# An antibody Fv against a MoaD family protein

The target is a MoaD family protein from the archaeal class Thermoprotei, or possibly one domain of it. MoaD proteins are small, ubiquitin-like sulfur carriers known for their part in making the molybdenum cofactor.

Target sequence: MNRSVKVKIKVYMTLPETLGWKEKIIELPRDKSTFRDLLDKLEDIKKIKDDLEKKGWRLIILVNGKHIEFLNGMDTVLNDGDEIAIFPPAAGG

Starting Fv: VH: EVQLLESGGGLEQPGGSLRLSCVVSGFTISNYWMNWVRQAPGKGLEWVAIIAPGEDLTYHADSVKGRFTISRDDSKNTLFLQMNNLRAEDTAVYYCTTQKYTRGYFTYDFWGQGTLVTVSS VL: DIVMTQSPLSLPVSPGEPASISCRSTQSLLFNGKNYLDWYLQKPGQSPQLLIYLASKRASGVPDRFSGSGSGTYFTLKISRVEAEDFGVYYCVQGMDTSSTFGQGTKLEIK

The predicted pose of the binder on its target:
Amino acid sequence: MNRSVKVKIKVYMTLPETLGWKEKIIELPRDKSTFRDLLDKLEDIKKIKDDLEKKGWRLIILVNGKHIEFLNGMDTVLNDGDEIAIFPPAAGG
Amino acid sequence: EVQLLESGGGLEQPGGSLRLSCVVSGFTISNYWMNWVRQAPGKGLEWVAIIAPGEDLTYHADSVKGRFTISRDDSKNTLFLQMNNLRAEDTAVYYCTTQKYTRGYFTYDFWGQGTLVTVSS
Amino acid sequence: DIVMTQSPLSLPVSPGEPASISCRSTQSLLFNGKNYLDWYLQKPGQSPQLLIYLASKRASGVPDRFSGSGSGTYFTLKISRVEAEDFGVYYCVQGMDTSSTFGQGTKLEIK
């Protein structure tokens, strides 16, 4: 019985320098496996996201190549083996 | 002035290989999402592949996955498509194109003129 | 995957007449109050160009005879009065994720 999911998070462009890491694997309980639950384990990302949103900017957050807003936003359910890519808001500029 | 210039198209046999190049001038591609989109003769547009500014994050359409590989060389401001195990249905004009990200969505911005790939015996 | 279906596939029209093109998606494109649906025009011998983004917003330089409407799974592009430069193939695109999906195209052609 699989009681948890493992997701891979990669951060891109200027984010690795700001965060001090480029890639993490995070394990979540199957019954607490939303993107919101993931951010609760990633305080550094959560802080950056909140700070940007106060200025009217949003991180680009992809789950397996799909933008999270096209899925279910913060309530997106994550599955074992999902890959999450996070970029700064200003692509190309 | 922005220019995207594709090259490397041509006639090839099924099972063969081609490598497409897209040389960009007028801006630096290092911070941009880059795409290949193709158009078979008399048909509509079909997305082929995308590569993120991070160089190691790529996605390919199911019709080409395992056969085509998108890549980039930011020092040469150039996008590539390695096309292996070509099939007749790969016959198309191949466009390189940029996407820009604005407020939570992507739109296609600049397009090249296209390079024709013909796969026939 | 999201499938985008356009209708009609061919639309003969005379200059000065209105034109209307529809686009249907298999999944809602409405998220957080925005419809993630764009319209492109590919004129003969040219690469595609953006006309409408977020279902209803005209891109820079696009004349006001072009309008987009719709929500969720059904969208419409209208041209109030077709001009000579409007002939070509129109595509709807869901472009919010990295694996863009194009409609089949609608060829607007002179009657």

The site is a hydrophobic strand surface, including the target's I60, L62 and F87, bordered by loops and by a helix carrying E69 and F70. The heavy chain covers the strands and the nearby Y12 and M13, while the light chain meets the helix and the loop around K66.

Every structure here is computed, and every statement about binding is a prediction drawn from those structures, not a measurement. Residues are numbered sequentially along each chain, without an antibody numbering scheme. Each round makes one substitution in the reference, the best design so far.

## The heavy-chain CDR-H1 and CDR-H2 loops

Round 1. Consider heavy-chain D56E. Does it raise, lower or preserve predicted binding?

Result: It roughly preserves it, and the reference stands. In CDR-H2, D56 forms a salt bridge with the target's K10 and a hydrogen bond to its Y12. The longer glutamate gives these up and pairs with the target's K22. With more than one lysine in reach, either acid can apparently find a partner.

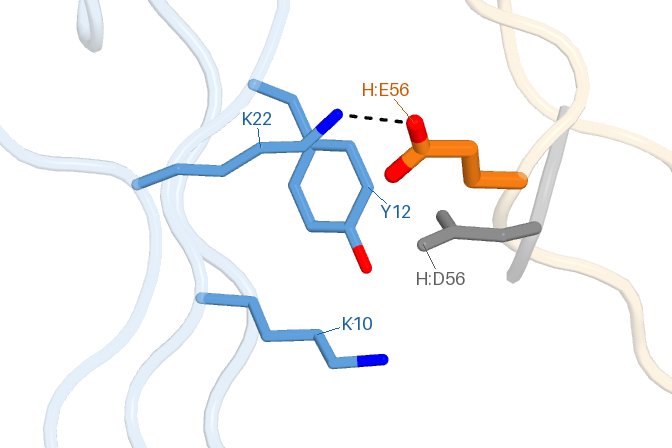
Heavy-chain D56E with the target's K10, Y12 and K22; in close-ups the old side chain is gray, the new one orange and the target's residues blue. Throughout, dashed lines are the polar contacts of just the one model drawn; the text follows the consensus of the predictions, so the two can differ.

Round 2. Is the modelled interaction likely to be reinforced by heavy-chain D56L?

Result: No, it is likely undermined, so D56 stays. Leucine can supply neither the salt bridge to the target's K10 nor the hydrogen bond to its Y12. The variant has no reliable pose to inspect, but together with round 1 it suggests that this edge prefers an acid to a hydrocarbon.

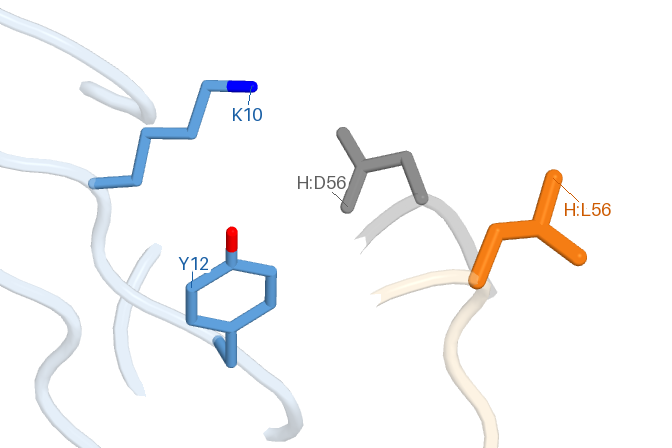
Heavy-chain D56L with the target's K10 and Y12.

Round 3. Would you call heavy-chain L57I a gain or a loss for predicted binding?

Result: Seemingly a loss, and it is dropped. L57, also in CDR-H2, rests against the target's Y12 and F87. With isoleucine the complex cannot be placed with confidence. The two side chains are isomers, so shape may be the issue: isoleucine branches closer to the backbone and may meet those rings less well.

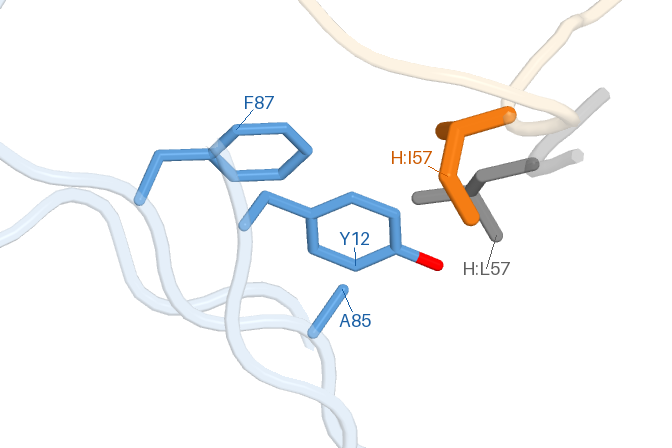
Heavy-chain L57I with the target's Y12, A85 and F87.

Round 4. Would heavy-chain N31S leave the Fv binding any differently from the reference?

Result: No, essentially no differently in the prediction, and N31 is retained. This CDR-H1 asparagine lies against the target's M13 and G92, with a backbone-to-backbone hydrogen bond to G92. Serine only grazes the target's A90 and A91. The original contacts seem to count for little, perhaps because the target's glycine-rich tail is flexible.

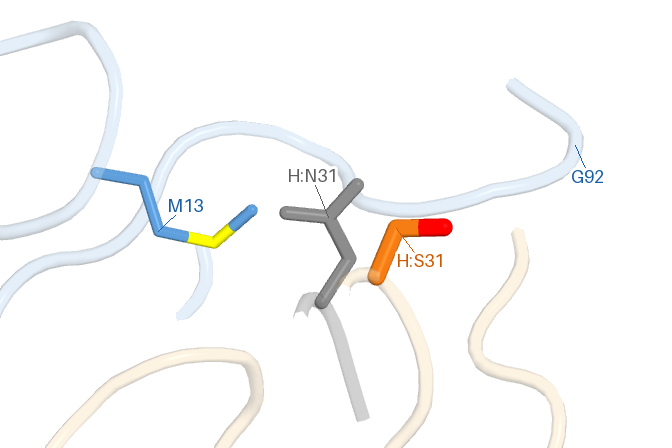
Heavy-chain N31S with the target's M13 and G92.

Round 5. In which direction does heavy-chain W33L push predicted binding?

Result: Downward, so the tryptophan stays. From CDR-H1, W33 covers the target's L62 and F87, while the leucine variant yields no dependable pose. Leucine is still hydrophobic, but it probably cannot replace a broad, flat ring on this strand surface.

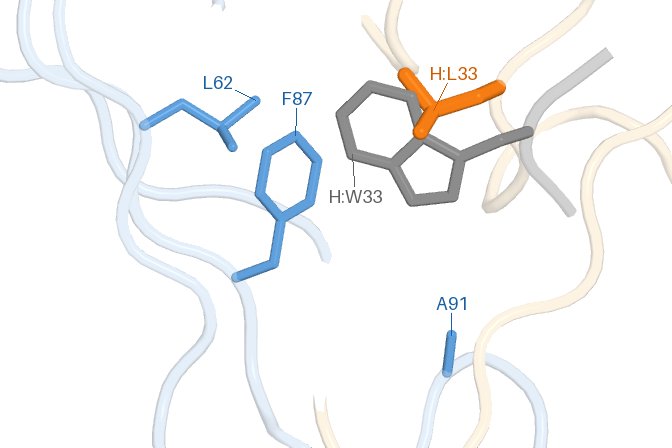
Heavy-chain W33L with the target's L62, F87 and A91.

Round 6. Consider heavy-chain L57D. Does it raise, lower or preserve predicted binding?

Result: It lowers it sharply, and the starting design remains the reference. Again no pose is trustworthy. Aspartate would put a charge where leucine meets the target's Y12 and F87, and stripping water from a carboxylate without giving it a partner is costly. That may be why an acid suits position 56 but not its neighbour.

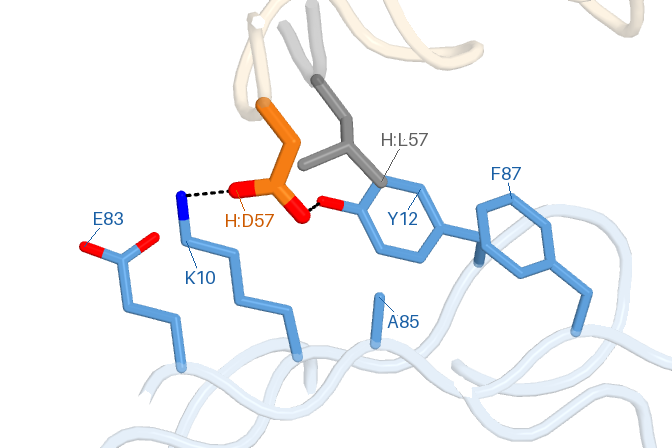
Heavy-chain L57D with the target's K10, Y12, E83, A85 and F87.

## The light-chain CDR-L1 loop

Round 7. Is the modelled interaction likely to be reinforced by light-chain S28Y?

Result: No, it is likely left as is, and the substitution is not kept. Neither serine nor tyrosine makes a lasting contact with the target, so the added ring seems to have nothing to work on. Elsewhere, heavy-chain N31 loses its backbone hydrogen bond to the target's G92, which fits the minor role suggested by round 4.

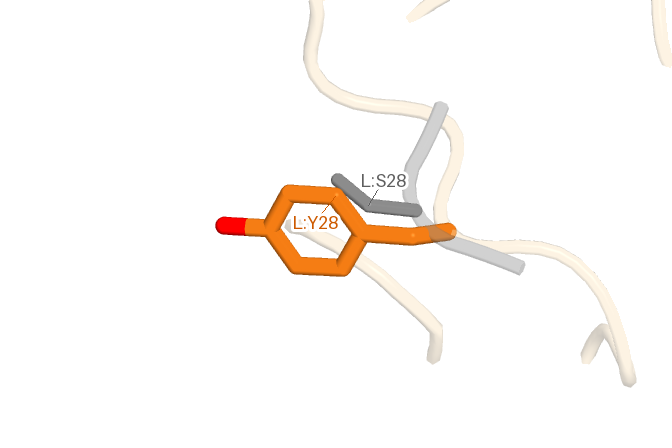
Light-chain S28Y, with no target residue close enough to be drawn.

Round 8. Is light-chain N32F a gain or a loss for predicted binding, in your view?

Result: Seemingly a gain, and this design becomes the reference. N32 has no stable contact, whereas phenylalanine lies against the target's R58 and E69. Both are charged, but their side chains also offer methylene groups and flat ends on which a ring can rest.

The wider interface shifts too. Light-chain Q94 now meets the target's F70, heavy-chain Y59 replaces W33 on the target's L62, and heavy-chain Y101 trades packing on the target's H67 for P89. Light-chain T98 loses its backbone-to-backbone hydrogen bond with the target's G65. The gain may reflect this resettling as well as the ring itself.

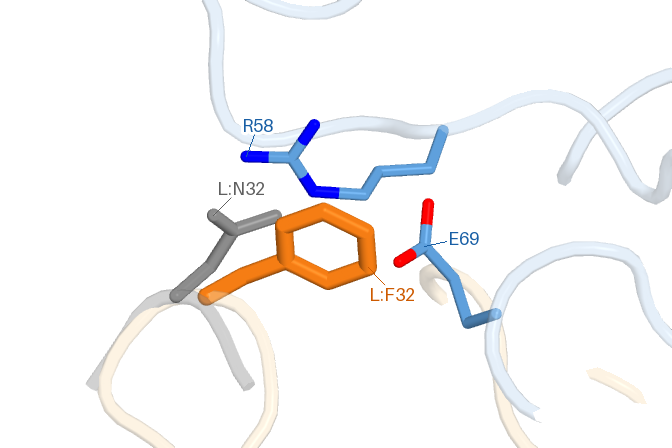
Light-chain N32F with the target's R58 and E69, the old binder laid onto the new pose.

Round 9. Would light-chain F32D leave the Fv binding any differently from the reference?

Result: Yes, more weakly in the prediction, so F32 stays. Aspartate forms a salt bridge with the target's R58 but gives up the ring's packing on R58 and E69. Among other shifts, heavy-chain D56 regains its salt bridge to the target's K10, and light-chain D97 loses a hydrogen bond to the backbone of the target's H67. An exposed ion pair, competing with water and close to the acidic E69, is probably worth less than the packing it replaces.

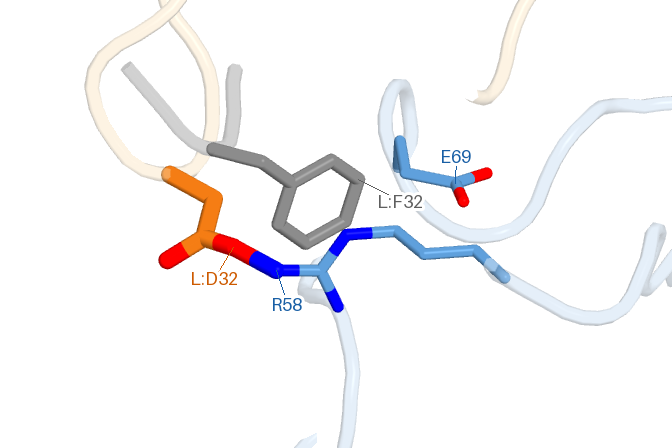
Light-chain F32D with the target's R58 and E69.

## CDR-H2 and the light-chain loops

Round 10. In which direction does heavy-chain L57W push predicted binding?

Result: Steeply upward, and the new reference carries it along with light-chain N32F. Tryptophan keeps leucine's contacts with the target's Y12 and F87 and extends over L62, G65 and A85. Nearby, heavy-chain W33 reaches the target's I60 and heavy-chain E55 hydrogen-bonds to the backbone of the target's M13, while heavy-chain Y59 leaves L62.

The small glycine and alanine plausibly leave room for a wide ring. This reading fits all the variants at position 57: isoleucine adds no reach, aspartate brings charge to a nonpolar patch, and tryptophan covers more of it.

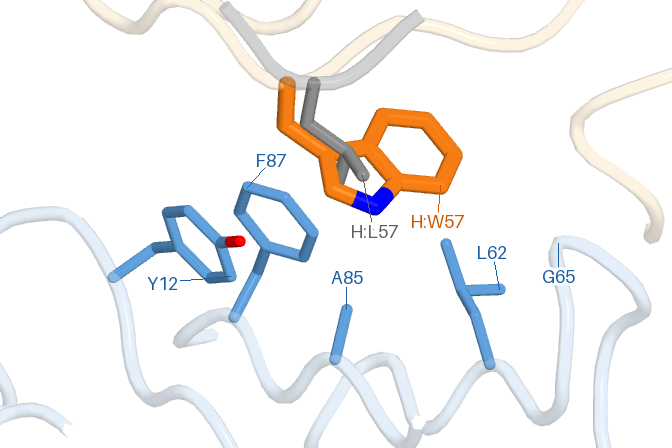
Heavy-chain L57W with the target's Y12, L62, G65, A85 and F87.

Round 11. Consider light-chain Q94M. Does it raise, lower or preserve predicted binding?

Result: It lowers it, and Q94 is kept. At this CDR-L3 position both glutamine and methionine touch the target's F70, so the contacts do not explain the difference.

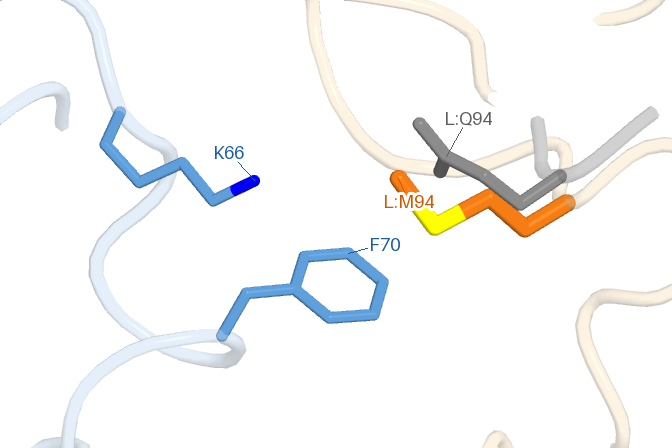
Light-chain Q94M with the target's K66 and F70.

Round 12. Is the modelled interaction likely to be reinforced by light-chain F32D, now that heavy-chain W57 is present?

Result: No, it is likely badly undermined, and the reference holds. This time aspartate merely brushes the target's R58, with no salt bridge to offset the lost packing on R58 and E69. Light-chain Q94 and D97 both leave the target's F70, and D97 loses its hydrogen bond to the H67 backbone. Heavy-chain E55 gains packing on the target's M13, apparently too little to compensate. F32 may help seat the neighbouring CDR-L3 as well.

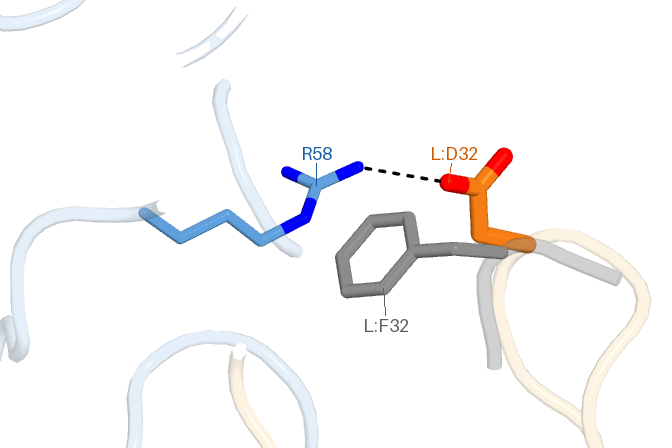
Light-chain F32D with the target's R58, the old binder laid onto the new pose.

## CDR-H3 and CDR-L1 around the target's R58

Round 13. Would you judge heavy-chain Y101F a gain or a loss for predicted binding?

Result: Seemingly neither, and the tyrosine stays. In CDR-H3, Y101 sits on the target's I60 and P89 and hydrogen-bonds to the backbone of R58. Phenylalanine loses that bond, keeps the packing and also touches the target's A90. The hydroxyl therefore appears dispensable.

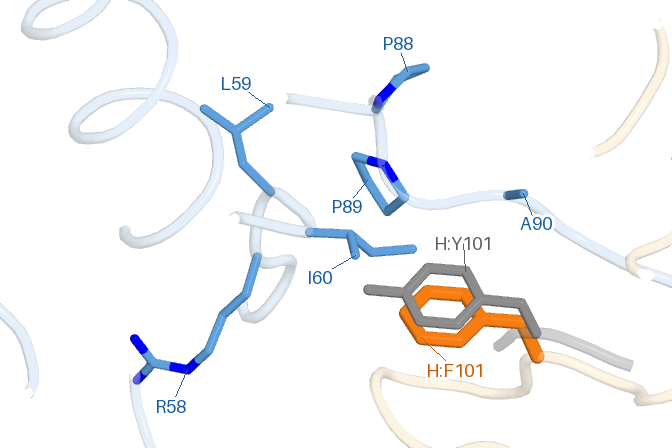
Heavy-chain Y101F with the target's R58, L59, I60, P88, P89 and A90.

Round 14. Would heavy-chain G104N leave the Fv binding any differently from the reference?

Result: Yes, more strongly in the prediction, and the substitution joins the reference. The CDR-H3 glycine has no persistent contact. Asparagine hydrogen-bonds to the backbone of the target's G56 and R58 and lies against the target's W57 and R58. A small amide can both donate and accept hydrogen bonds, which suits exposed loop backbone. This seems to outweigh the packing lost between heavy-chain W33 and the target's I60, and between light-chain M96 and the target's E69.

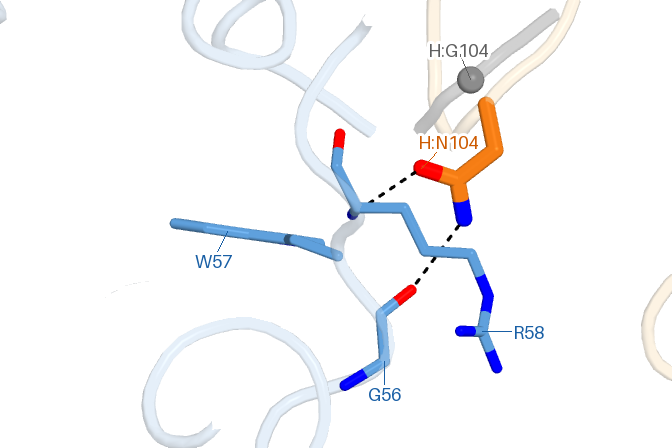
Heavy-chain G104N with the target's G56, W57 and R58.

Round 15. In which direction does light-chain F32I push predicted binding?

Result: Steeply downward, so F32 is retained. Isoleucine keeps no steady hold on the target where phenylalanine spans R58 and E69. The neighbours rearrange: light-chain F31 moves from the target's F70 to R58, and light-chain M96 from the target's H67 to E69. Heavy-chain N104 gains a backbone hydrogen bond to the target's R58, without rescuing the design. Since asparagine, aspartate and isoleucine all trail phenylalanine, the position probably needs the ring's reach and flatness, beyond mere hydrophobicity.

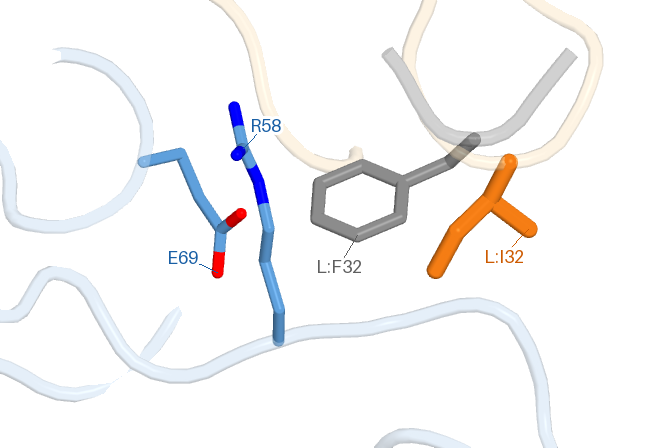
Light-chain F32I with the target's R58 and E69.

## What this target wants from a binder

The best design is that of round 14, combining heavy-chain L57W/G104N with light-chain N32F. It is predicted to bind far better than the starting Fv, and its interface is modelled with confidence.

Final Fv: VH: EVQLLESGGGLEQPGGSLRLSCVVSGFTISNYWMNWVRQAPGKGLEWVAIIAPGEDWTYHADSVKGRFTISRDDSKNTLFLQMNNLRAEDTAVYYCTTQKYTRNYFTYDFWGQGTLVTVSS VL: DIVMTQSPLSLPVSPGEPASISCRSTQSLLFFGKNYLDWYLQKPGQSPQLLIYLASKRASGVPDRFSGSGSGTYFTLKISRVEAEDFGVYYCVQGMDTSSTFGQGTKLEIK

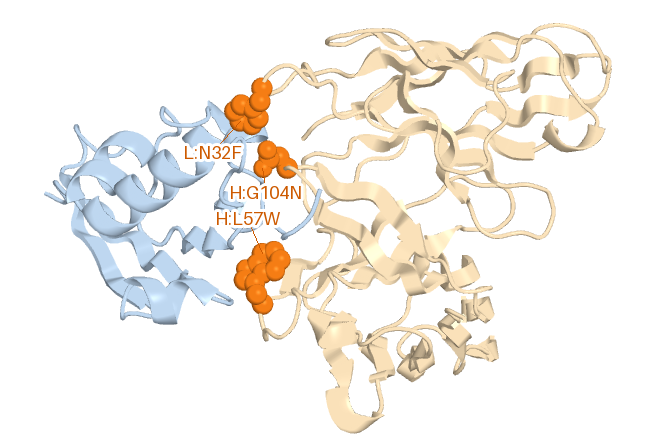
The whole final complex, with the target pale blue, the binder pale orange and the side chains that differ from the start as orange spheres.

The predictions favor broad aromatic side chains on the target's strand surface. Heavy-chain W57 covers the patch formed by the target's Y12, L62, G65, A85 and F87, and heavy-chain W33 also rests on F87. At heavy-chain position 101, either tyrosine or phenylalanine serves against the target's I60 and P89.

Around the target's R58, they favor phenylalanine at light-chain position 32 to pack against the side chain, and asparagine at heavy-chain position 104 to hydrogen-bond to the loop backbone. The target's F70 is surrounded by light-chain residues, including F31, Q94, M96 and D97. Of these only Q94 is varied, and glutamine is preferred to methionine.

At the rim, heavy-chain N31S and light-chain S28Y make little predicted difference. Heavy-chain position 56 accepts either acid in the starting design, although it has no steady contact in the final one. The predictions disfavor leucine at heavy-chain positions 33 and 56, and isoleucine or aspartate at heavy-chain position 57 and light-chain position 32, even where the aspartate can form a salt bridge.